# Reading an interface mutation by mutation: a minibinder for a YjjG nucleotidase

Our target was a noncanonical pyrimidine nucleotidase of the YjjG family, from Terriglobia.

Target sequence: MSRGMWCGRFWLRPIEAMPGYTWLLFDADGTLFDFDKAEERALELVLADLKQPASESALRSYRAINRELWHGFELGRVTQAEIKVRRFQLWMEELRVEADPDETGHNYVRHLSEQTDLLPGAQELVEMLSEHYRMVIVTNGLKEVQRPRMQRSSLSPYFEDVIISGELGVAKPDPRFFDATFARMGHPQRQEVLMVGDSLSADMQGGIQYGLDTCWCNFRNEQTELSVTHEVTGLDQLAALLSR

Starting minibinder: MEYYIESEDGRRVPFEELERNSSASNVKFLVAFARYMAENYDEVVAEYGEELAKKVAERLLEIQKKYDAQGKFTPEEKAEFLNEIRVFLEGLQ

Predicted starting complex, target first:
């Protein structure tokens, strides 16, 4: 399918006319934190608890189930409370394992909250950006994962706040999430704020709907019809975009 | 080049970012901008002048060469891009 942006007017503008941001809203998982690595480690520990091998098929099965449920959450079709248990009900059914999905979910969340690995270059990027920008973490993840992990993270000193959907009771892309975030930031002008994240449905759609400039972290080489303001394929490109 | 390209739907792409970031989205953006330049030759030259317009076209050719070396263009995209830039540059002669 052809992209719609290719029919229309363009302008050449001096780089000095690029809008200047004072605030960066950062998604956490898949943008700064290595969620795939954290998930894999937590699943390996859960599988060990269940006395099951950490096979590639078991990991792939979990990831597919989890992805569908979180997508449903973003669309308002499931709750976070449902995700915590239901993903393990479905996963253990596929693995033909009999165990308590509530206990398994609790153990997974505990293990996951202990994983603080960053994407390559994230530490250096955040340190550099902190010299020029005010920064806030904005995440749809579970509060039982996100709050402890952020407290353990070397990134913690560089962010003025961590806004977690599970603590607010509302999530990206809902504009009420951004209303609450902006209130915590002291009501900056929307033009001063850049939403940075990897999720099209949560970060990009949410930022666009709220009237923010957006930077899509397209680390998986995907395509979109959304009119994001900027697109990067690596943290090095994000650093170059936001250098002062 | 110290410019960025802004599209009507709000995308803002510095030339430096376009050069570094050869995604499918950026290939389509590159082709679309080349088409815009050729189809709106008089307006582009009137607004930016021949010197800048020529520098921009030449910069787009360098970016296209890099993308092509990475296998990012379909044959159709490559043919369209090169034709649009050729038409634009011939207009400057």
């Amino acid at each position: 399918m052809s992209r719609g942006m290719w029919c229309g007017r363009f302008w050449l503008r001096p780089i000095e006319a690029m809008p200047g941001y004072t605030w960066l809203l950062f998604d956490a998982d898949g943008t700064l934190f290595d969620f795939d690595k954290a998930e894999e480690r937590a699943l390996e520990l859960v599988l060990a608890d269940l006395k099951q091998p950490a096979s590639e098929s078991a990991l792939r099965s979990y990831r597919a189930i989890n992805r569908e449920l979180w997508h449903g959450f973003e669309l308002g079709r499931v709750t976070q409370a449902e995700i915590k248990v239901r993903r393990f009900q479905l996963w253990m059914e596929e693995l033909r394992v009999e165990a308590d999905p509530d206990e398994t979910g609790h153990n997974y969340v505990r293990h996951l909250s202990e994983q603080t690995d960053l994407l390559p270059g994230a530490q250096e990027l955040v340190e550099m950006l902190s010299e020029h920008y005010r920064m806030v973490i904005v995440t749809n993840g579970l509060k039982e994962v996100q709050r402890p992990r952020m407290q353990r993270s070397s990134l913690s000193p560089y962010f003025e706040d961590v806004i977690i959907s599970g603590e607010l009771g509302v999530a990206k892309p809902d504009p009420r999430f951004f209303d609450a975030t902006f209130a915590r930031m002291g009501h900056p002008q929307r033009q001063e704020v850049l939403m940075v994240g990897d999720s099209l449905s949560a970060d990009m759609q949410g930022g666009i709907q709220y009237g923010l400039d957006t930077c899509w972290c397209n680390f998986r080489n995907e395509q979109t019809e959304l009119s994001v303001t900027h697109e990067v394929t690596g943290l090095d490109q994000l650093a170059a975009l936001l250098s002062r | 080049m110290e410019y960025y390209i802004e599209s009507e739907d709000g995308r803002r792409v510095p030339f430096e970012e376009l050069e570094r970031n050869s995604s499918a989205s950026n290939v389509k953006f590159l082709v679309a901008f080349a088409r815009y330049m050729a189809e709106n030759y008089d307006e582009v030259v009137a607004e930016y002048g021949e010197e800048l317009a020529k520098k921009v076209a030449e910069r787009l050719l360098e970016i296209q060469k890099k993308y092509d070396a990475q296998g990012k263009f379909t044959p159709e995209e490559k043919a369209e891009f090169l034709n649009e830039i050729r038409v634009f540059l011939e207009g400057l002669q």

Every structure and every effect on binding here was predicted by computation, not measured.

## 1. I5N

We began in the binder's first strand with I5N, which was predicted to weaken binding greatly relative to the starting design, our first reference. The isoleucine had rested against target F10; with asparagine, the binder could no longer be placed reliably. A polar amide is a poor partner for a phenyl ring, and asparagine favors strands less than isoleucine does, so both packing and backbone shape may have suffered. The reference stayed.

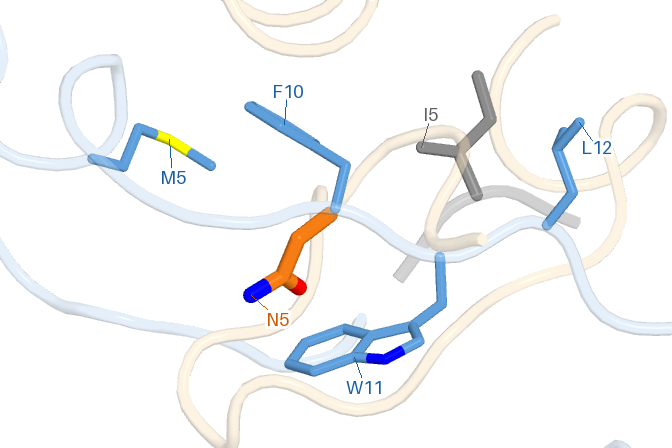
I5N laid onto the reference pose, with the old side chain gray, the new one orange, and target M5, F10, W11 and L12 blue. These views use one predicted model apiece and draw its polar contacts as dashes; the discussion ignores those that don't recur across predictions.

## 2. A32I

A32I, in the second helix, was also predicted to weaken binding sharply. The alanine had sat against target W6 and F10, and the variant had no dependable docked position. Aromatic rings often welcome a hydrophobic neighbor, but this spot probably had room for a methyl group and not for a branched side chain. Alanine remained.

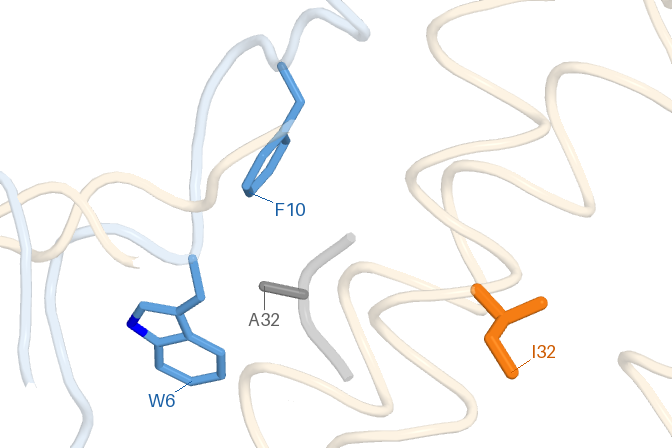
A32I laid onto the reference pose, beside target W6 and F10.

## 3. E84Y

Next came E84Y in the fifth helix, and predicted binding strengthened. Neither residue made a lasting contact with the target. Elsewhere, binder E6 gained packing against target R13, while binder Y36 lost its hydrogen bond to the backbone of target F10. Those shifts offered no clear explanation, though an indirect effect through the binder's fold was possible. This variant became the reference.

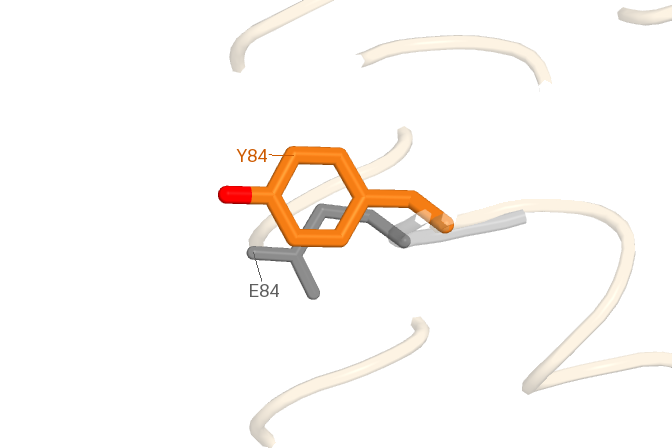
E84Y, with no target residue near enough to be drawn.

## 4. S25R/E47Q

The pair S25R/E47Q left predicted binding essentially unchanged. In the second helix, serine had hydrogen-bonded to target E231. Arginine formed a salt bridge there, lay against target W6, W216 and Q223, and hydrogen-bonded to the backbone of target T224.

In the third helix, however, neutral glutamine gave up the salt bridge to target R9 and only grazed that residue and target W11. Binder E6 also lost its packing against target R13. Gains and losses may have cancelled, or neither mutation mattered much. Neither was carried forward.

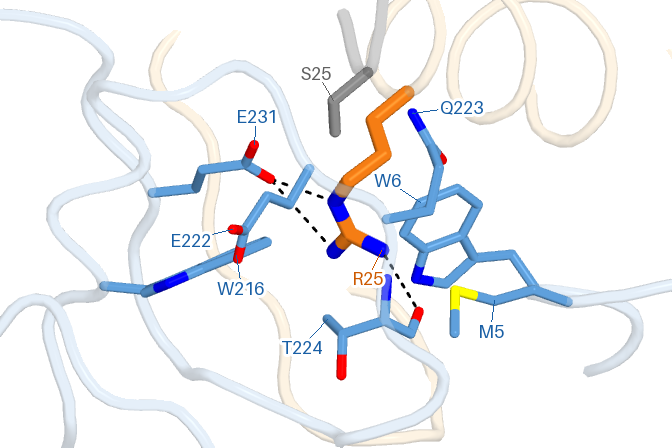
S25R among target residues including W6, W216, Q223, T224 and E231.

## 5. E8D

Shortening a side chain in the loop after the first strand, with E8D, was predicted to weaken binding. Locally, little changed: aspartate kept the hydrogen bonds to the backbone of target R9 and the packing against target R9 and W11, and it added target G8.

But look further away. Although binder Y36 regained its bond to target F10, binder R11 lost a salt bridge to target E231, and binder R12 lost its packing against target M18 and its backbone bond to target T229. The shorter acid may have pulled the neighboring strand out of place. Glutamate stayed.

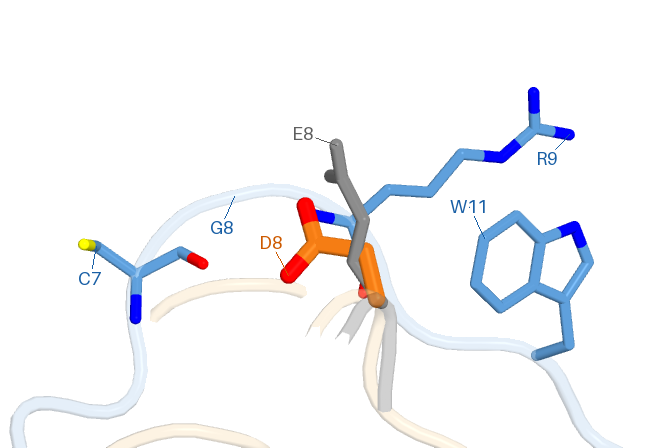
E8D with the old binder laid onto the new pose, near target C7, G8, R9 and W11.

## 6. E6P

With E6P, back in the first strand, modelled binding weakened drastically. The glutamate had paired its backbone with target W11, leaned on target W11 and R13, and formed a salt bridge with that arginine. The variant yielded no trustworthy arrangement of the complex and was discarded. Proline lacks both the charge and a backbone amide hydrogen, and it distorts strands, so it probably disrupted the pairing itself.

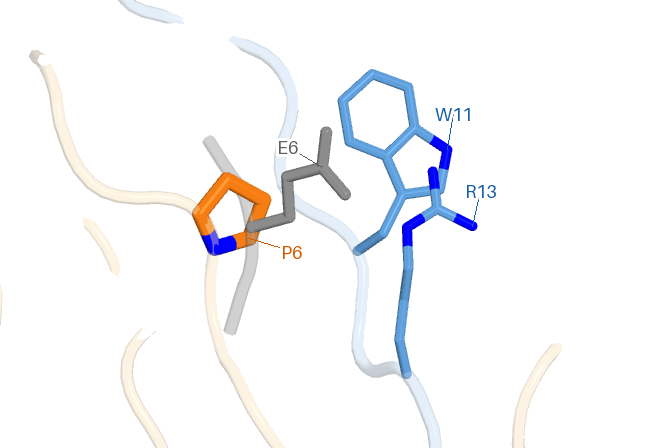
E6P laid onto the reference pose, next to target W11 and R13.

## 7. G10A

G10A added a methyl group to the second strand and was predicted to weaken binding. Glycine had only brushed target V228 and T229, and alanine brushed just the latter. New contacts even appeared, from binder E17 to the backbone of target E231 and from binder A24 to target Q223, so contacts did not explain the result. Perhaps the turn into this strand needed backbone angles that glycine adopts most easily. The reference kept it.

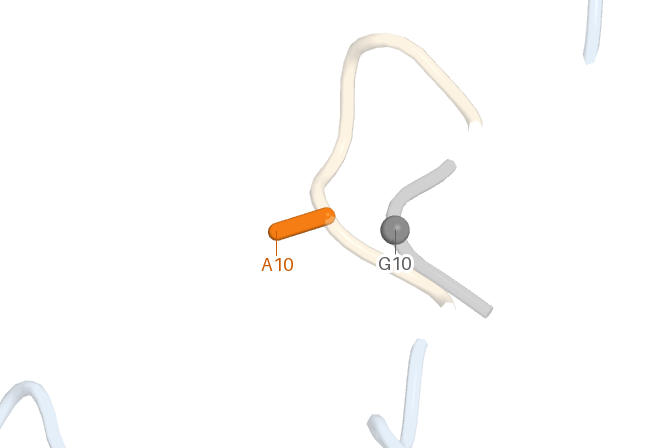
G10A, with no target residue close enough to show.

## 8. E16S/K55A

E16S/K55A changed the first and fourth helices together, and the pair was predicted to strengthen binding. Neither position touched the target consistently, before or after, and the only contact change was that binder E6 stopped packing against target R13. The interface therefore gave no reason why trading these charges for small neutral residues helped, and we could not credit either mutation alone. Both joined Y84 in the new reference.

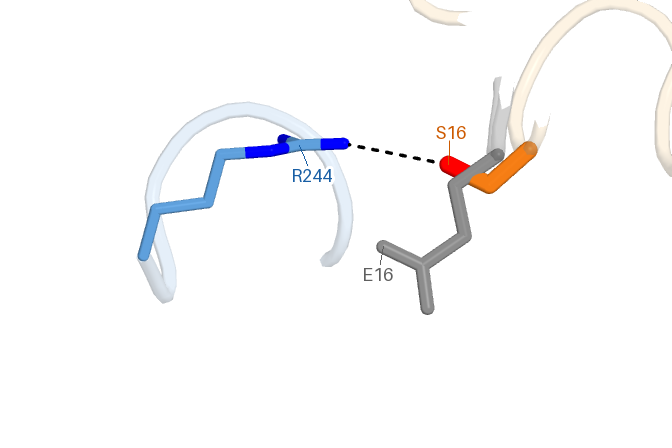
E16S, shown with target R244.

## 9. R20E

Reversing a charge in the first helix, R20E weakened predicted binding. Arginine had made glancing contact with target A240, and glutamate made equally faint contact with target Q237. That exchange explained little, although longer-range electrostatics, or repulsion from the binder's own nearby glutamates, might have contributed. Arginine was retained.

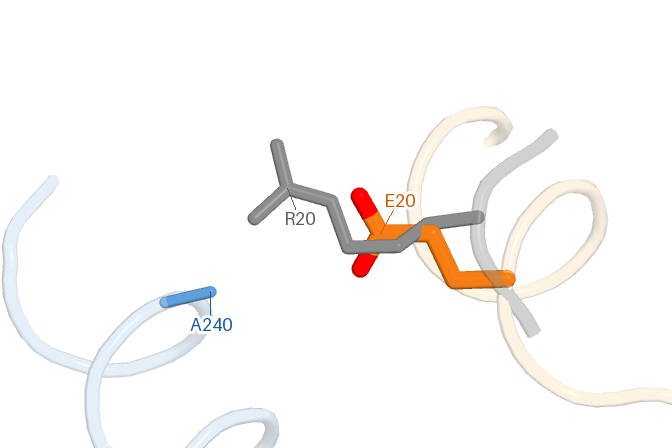
R20E, shown with target A240.

## 10. D9E

D9E lengthened an acid in the loop between the strands, and binding was predicted to weaken. Aspartate had rested against target S227. Glutamate left that partner, lying against target W6 and hydrogen-bonding to the backbone of target C7. Since the charge was the same, reach was the likely issue: the shorter side chain seemed to suit this turn better, and it stayed.

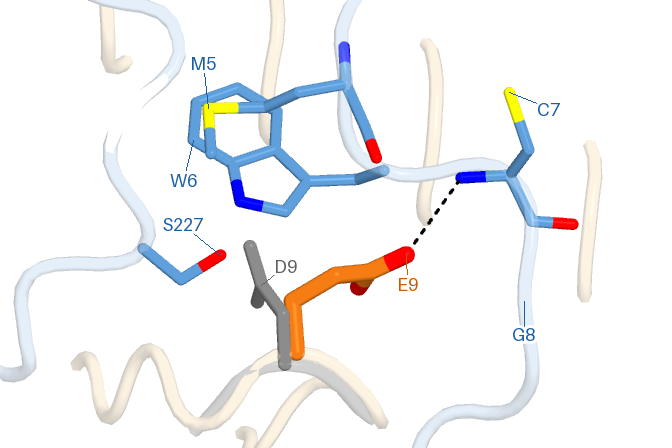
D9E with target M5, W6, C7, G8 and S227.

## 11. Y4M/F33G

For Y4M/F33G, the prediction was a severe weakening of binding. In the first strand, Y4 had paired its backbone with target R13 and spread across target R13, P14, I15, A17 and M18. In the second helix, F33 had met target F10. Without these rings, no convincing binding mode emerged. Methionine may have covered the broad patch poorly, and glycine may have left a cavity and loosened the helix, but we could not divide the blame. Both mutations were dropped.

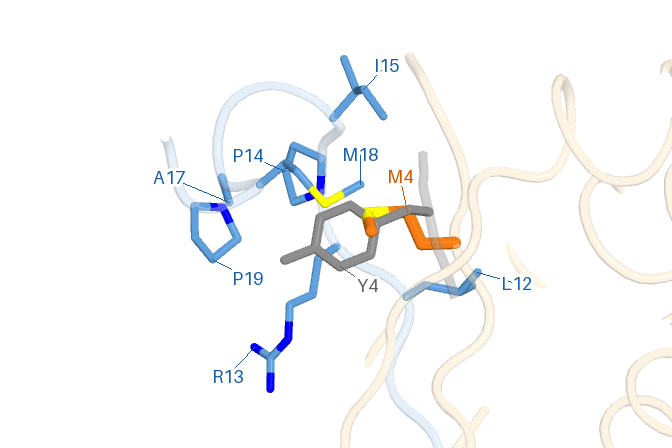
Y4M laid onto the reference pose, with target residues including R13, P14, I15, A17 and M18.

## 12. Y84E

Y84E restored the original residue in the fifth helix and was predicted to weaken binding. Again, neither side chain engaged the target steadily, although binder R35 lost its hydrogen bond to the backbone of target W6. Tyrosine had now been favored both with and without E16S/K55A, which suggested a consistent if indirect effect. It remained in the reference.

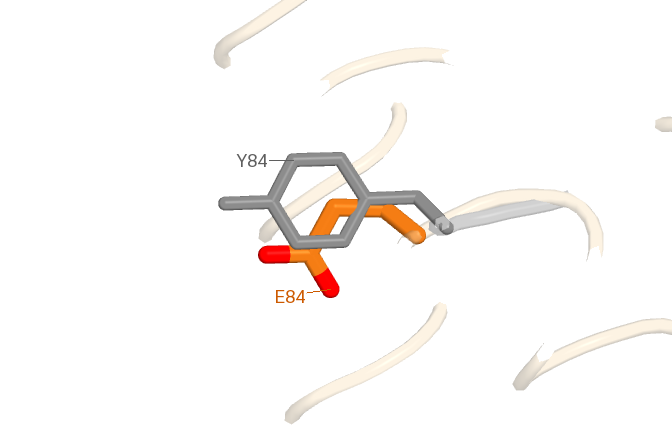
Y84E, with no target residue within drawing range.

## 13. E2K/G10M

Together, E2K/G10M were predicted to weaken binding substantially. Near the binder's N terminus, lysine preserved the backbone hydrogen bond to target I15 but lost glutamate's packing against it. Methionine at position 10 merely skimmed target T229. Binder R11 lost its salt bridge to target E231, while binder N21 gained a bond to that residue's backbone. After G10A, replacing the glycine was a reasonable suspect, though the charge reversal could also have contributed. Neither mutation was kept.

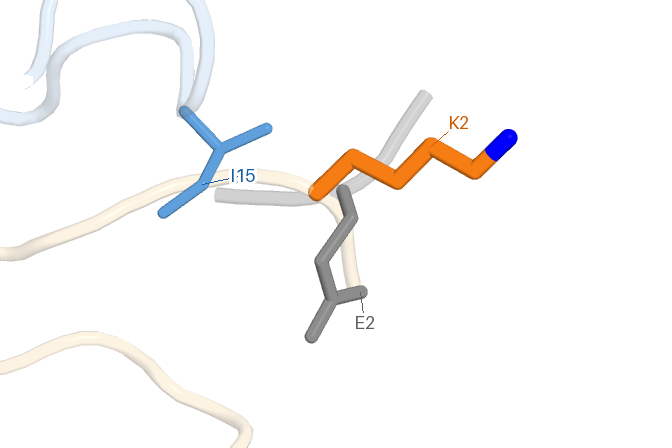
E2K beside target I15.

## 14. E6A/R35D

Computed binding weakened greatly with E6A/R35D. Alanine kept the backbone bond and packing with target W11, but could not form the salt bridge to target R13. In the second helix, aspartate lost arginine's hydrogen bond to the backbone of target W6 and scarcely reached target R3.

Binder R11 also lost its salt bridge to target E231, and binder A32 came away from target F10, although binder N21 gained a bond to the backbone of target E231. Backbone pairing alone was apparently not enough, but either mutation could have driven the loss. The reference stood.

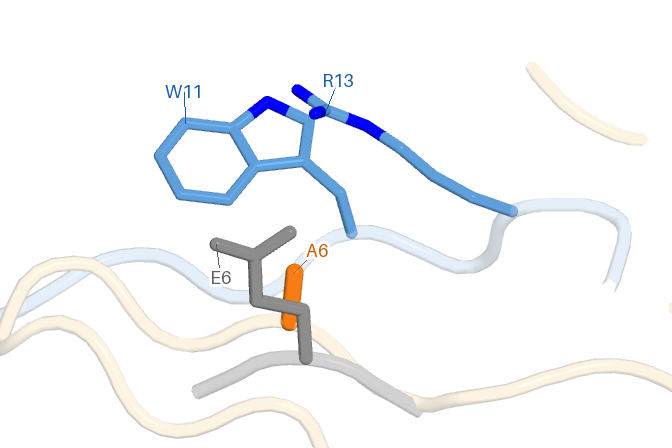
E6A alongside target W11 and R13.

## 15. E2D

Returning to the N terminus, we had E2D, which was predicted to strengthen binding and became the reference. Aspartate held the backbone hydrogen bond to target I15 and gave up the packing against it, so no new contact accounted for the gain. Lysine had lost the same packing, which made that loss an unlikely explanation for E2K/G10M. A short acid may simply have suited the start of the strand.

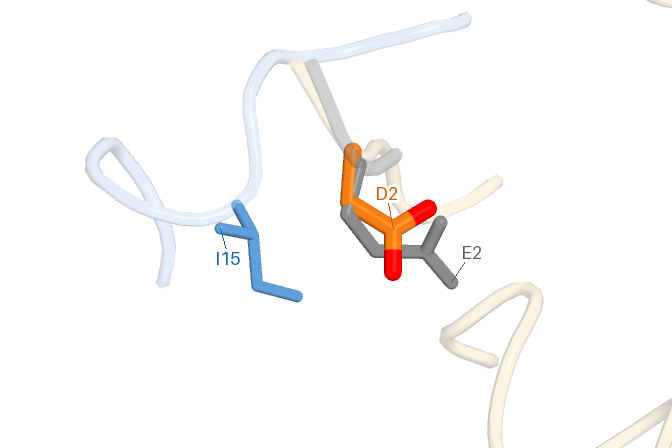
E2D beside target I15.

## 16. V56T

V56T, in the fourth helix, was predicted to weaken binding. Both side chains sat against target L12, and binder R12 even gained packing against target M18. Threonine has nearly the shape of valine, with a hydroxyl replacing a methyl, so the likely cost was putting a polar group against a hydrophobic leucine. Valine stayed.

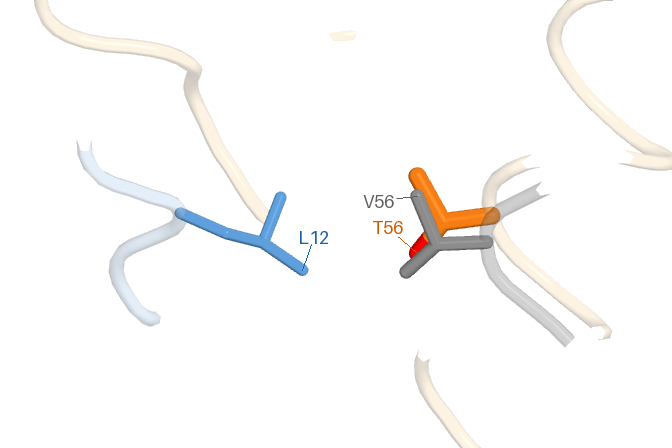
V56T against target L12.

## What the predictions favored

The best design was variant 15, carrying E2D/E16S/K55A/E84Y. It had a confidently modelled interface and was predicted to bind far more strongly than the starting design.

Final sequence: MDYYIESEDGRRVPFSELERNSSASNVKFLVAFARYMAENYDEVVAEYGEELAKAVAERLLEIQKKYDAQGKFTPEEKAEFLNYIRVFLEGLQ

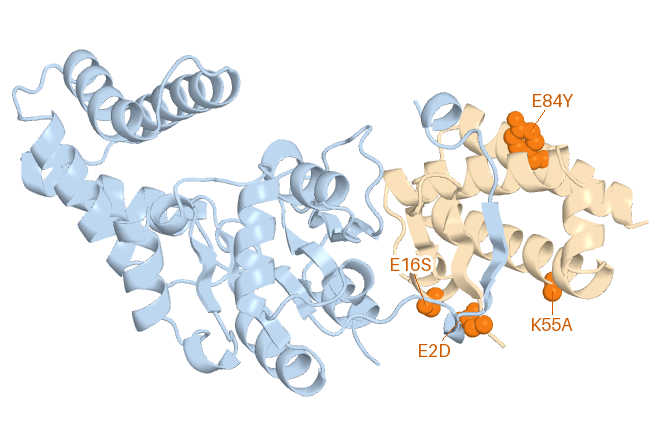
The whole final complex, with the target pale blue, the binder pale orange, and side chains that differ from the start as orange spheres.

Notice that the gains came from the edge of the interface or outside it. The predictions favored binder D2, Y84 and the S16/A55 pair, for reasons the contacts left open.

At the center, they favored a binder strand and its flanking loop residues pairing with the backbone of target R9, W11, R13 and I15. Around target W6, F10 and L12, they preferred closely fitted nonpolar side chains on the binder: isoleucine at 5, a small alanine at 32 and valine at 56. In the binder's turn, they preferred the longer acid at 8, the shorter acid at 9 and glycine at 10, while arginine outperformed glutamate at 20. The binder's aromatic Y4 and F33, and its charged E6 and R35, also looked worth preserving, though the evidence for those side chains came mostly from paired mutations.

The changes to avoid, by these predictions, were proline in the pairing strand, polar groups at the binder's hydrophobic contacts with target F10 and L12, extra bulk at binder positions 10 and 32, and even conservative swaps of acid length in the turn.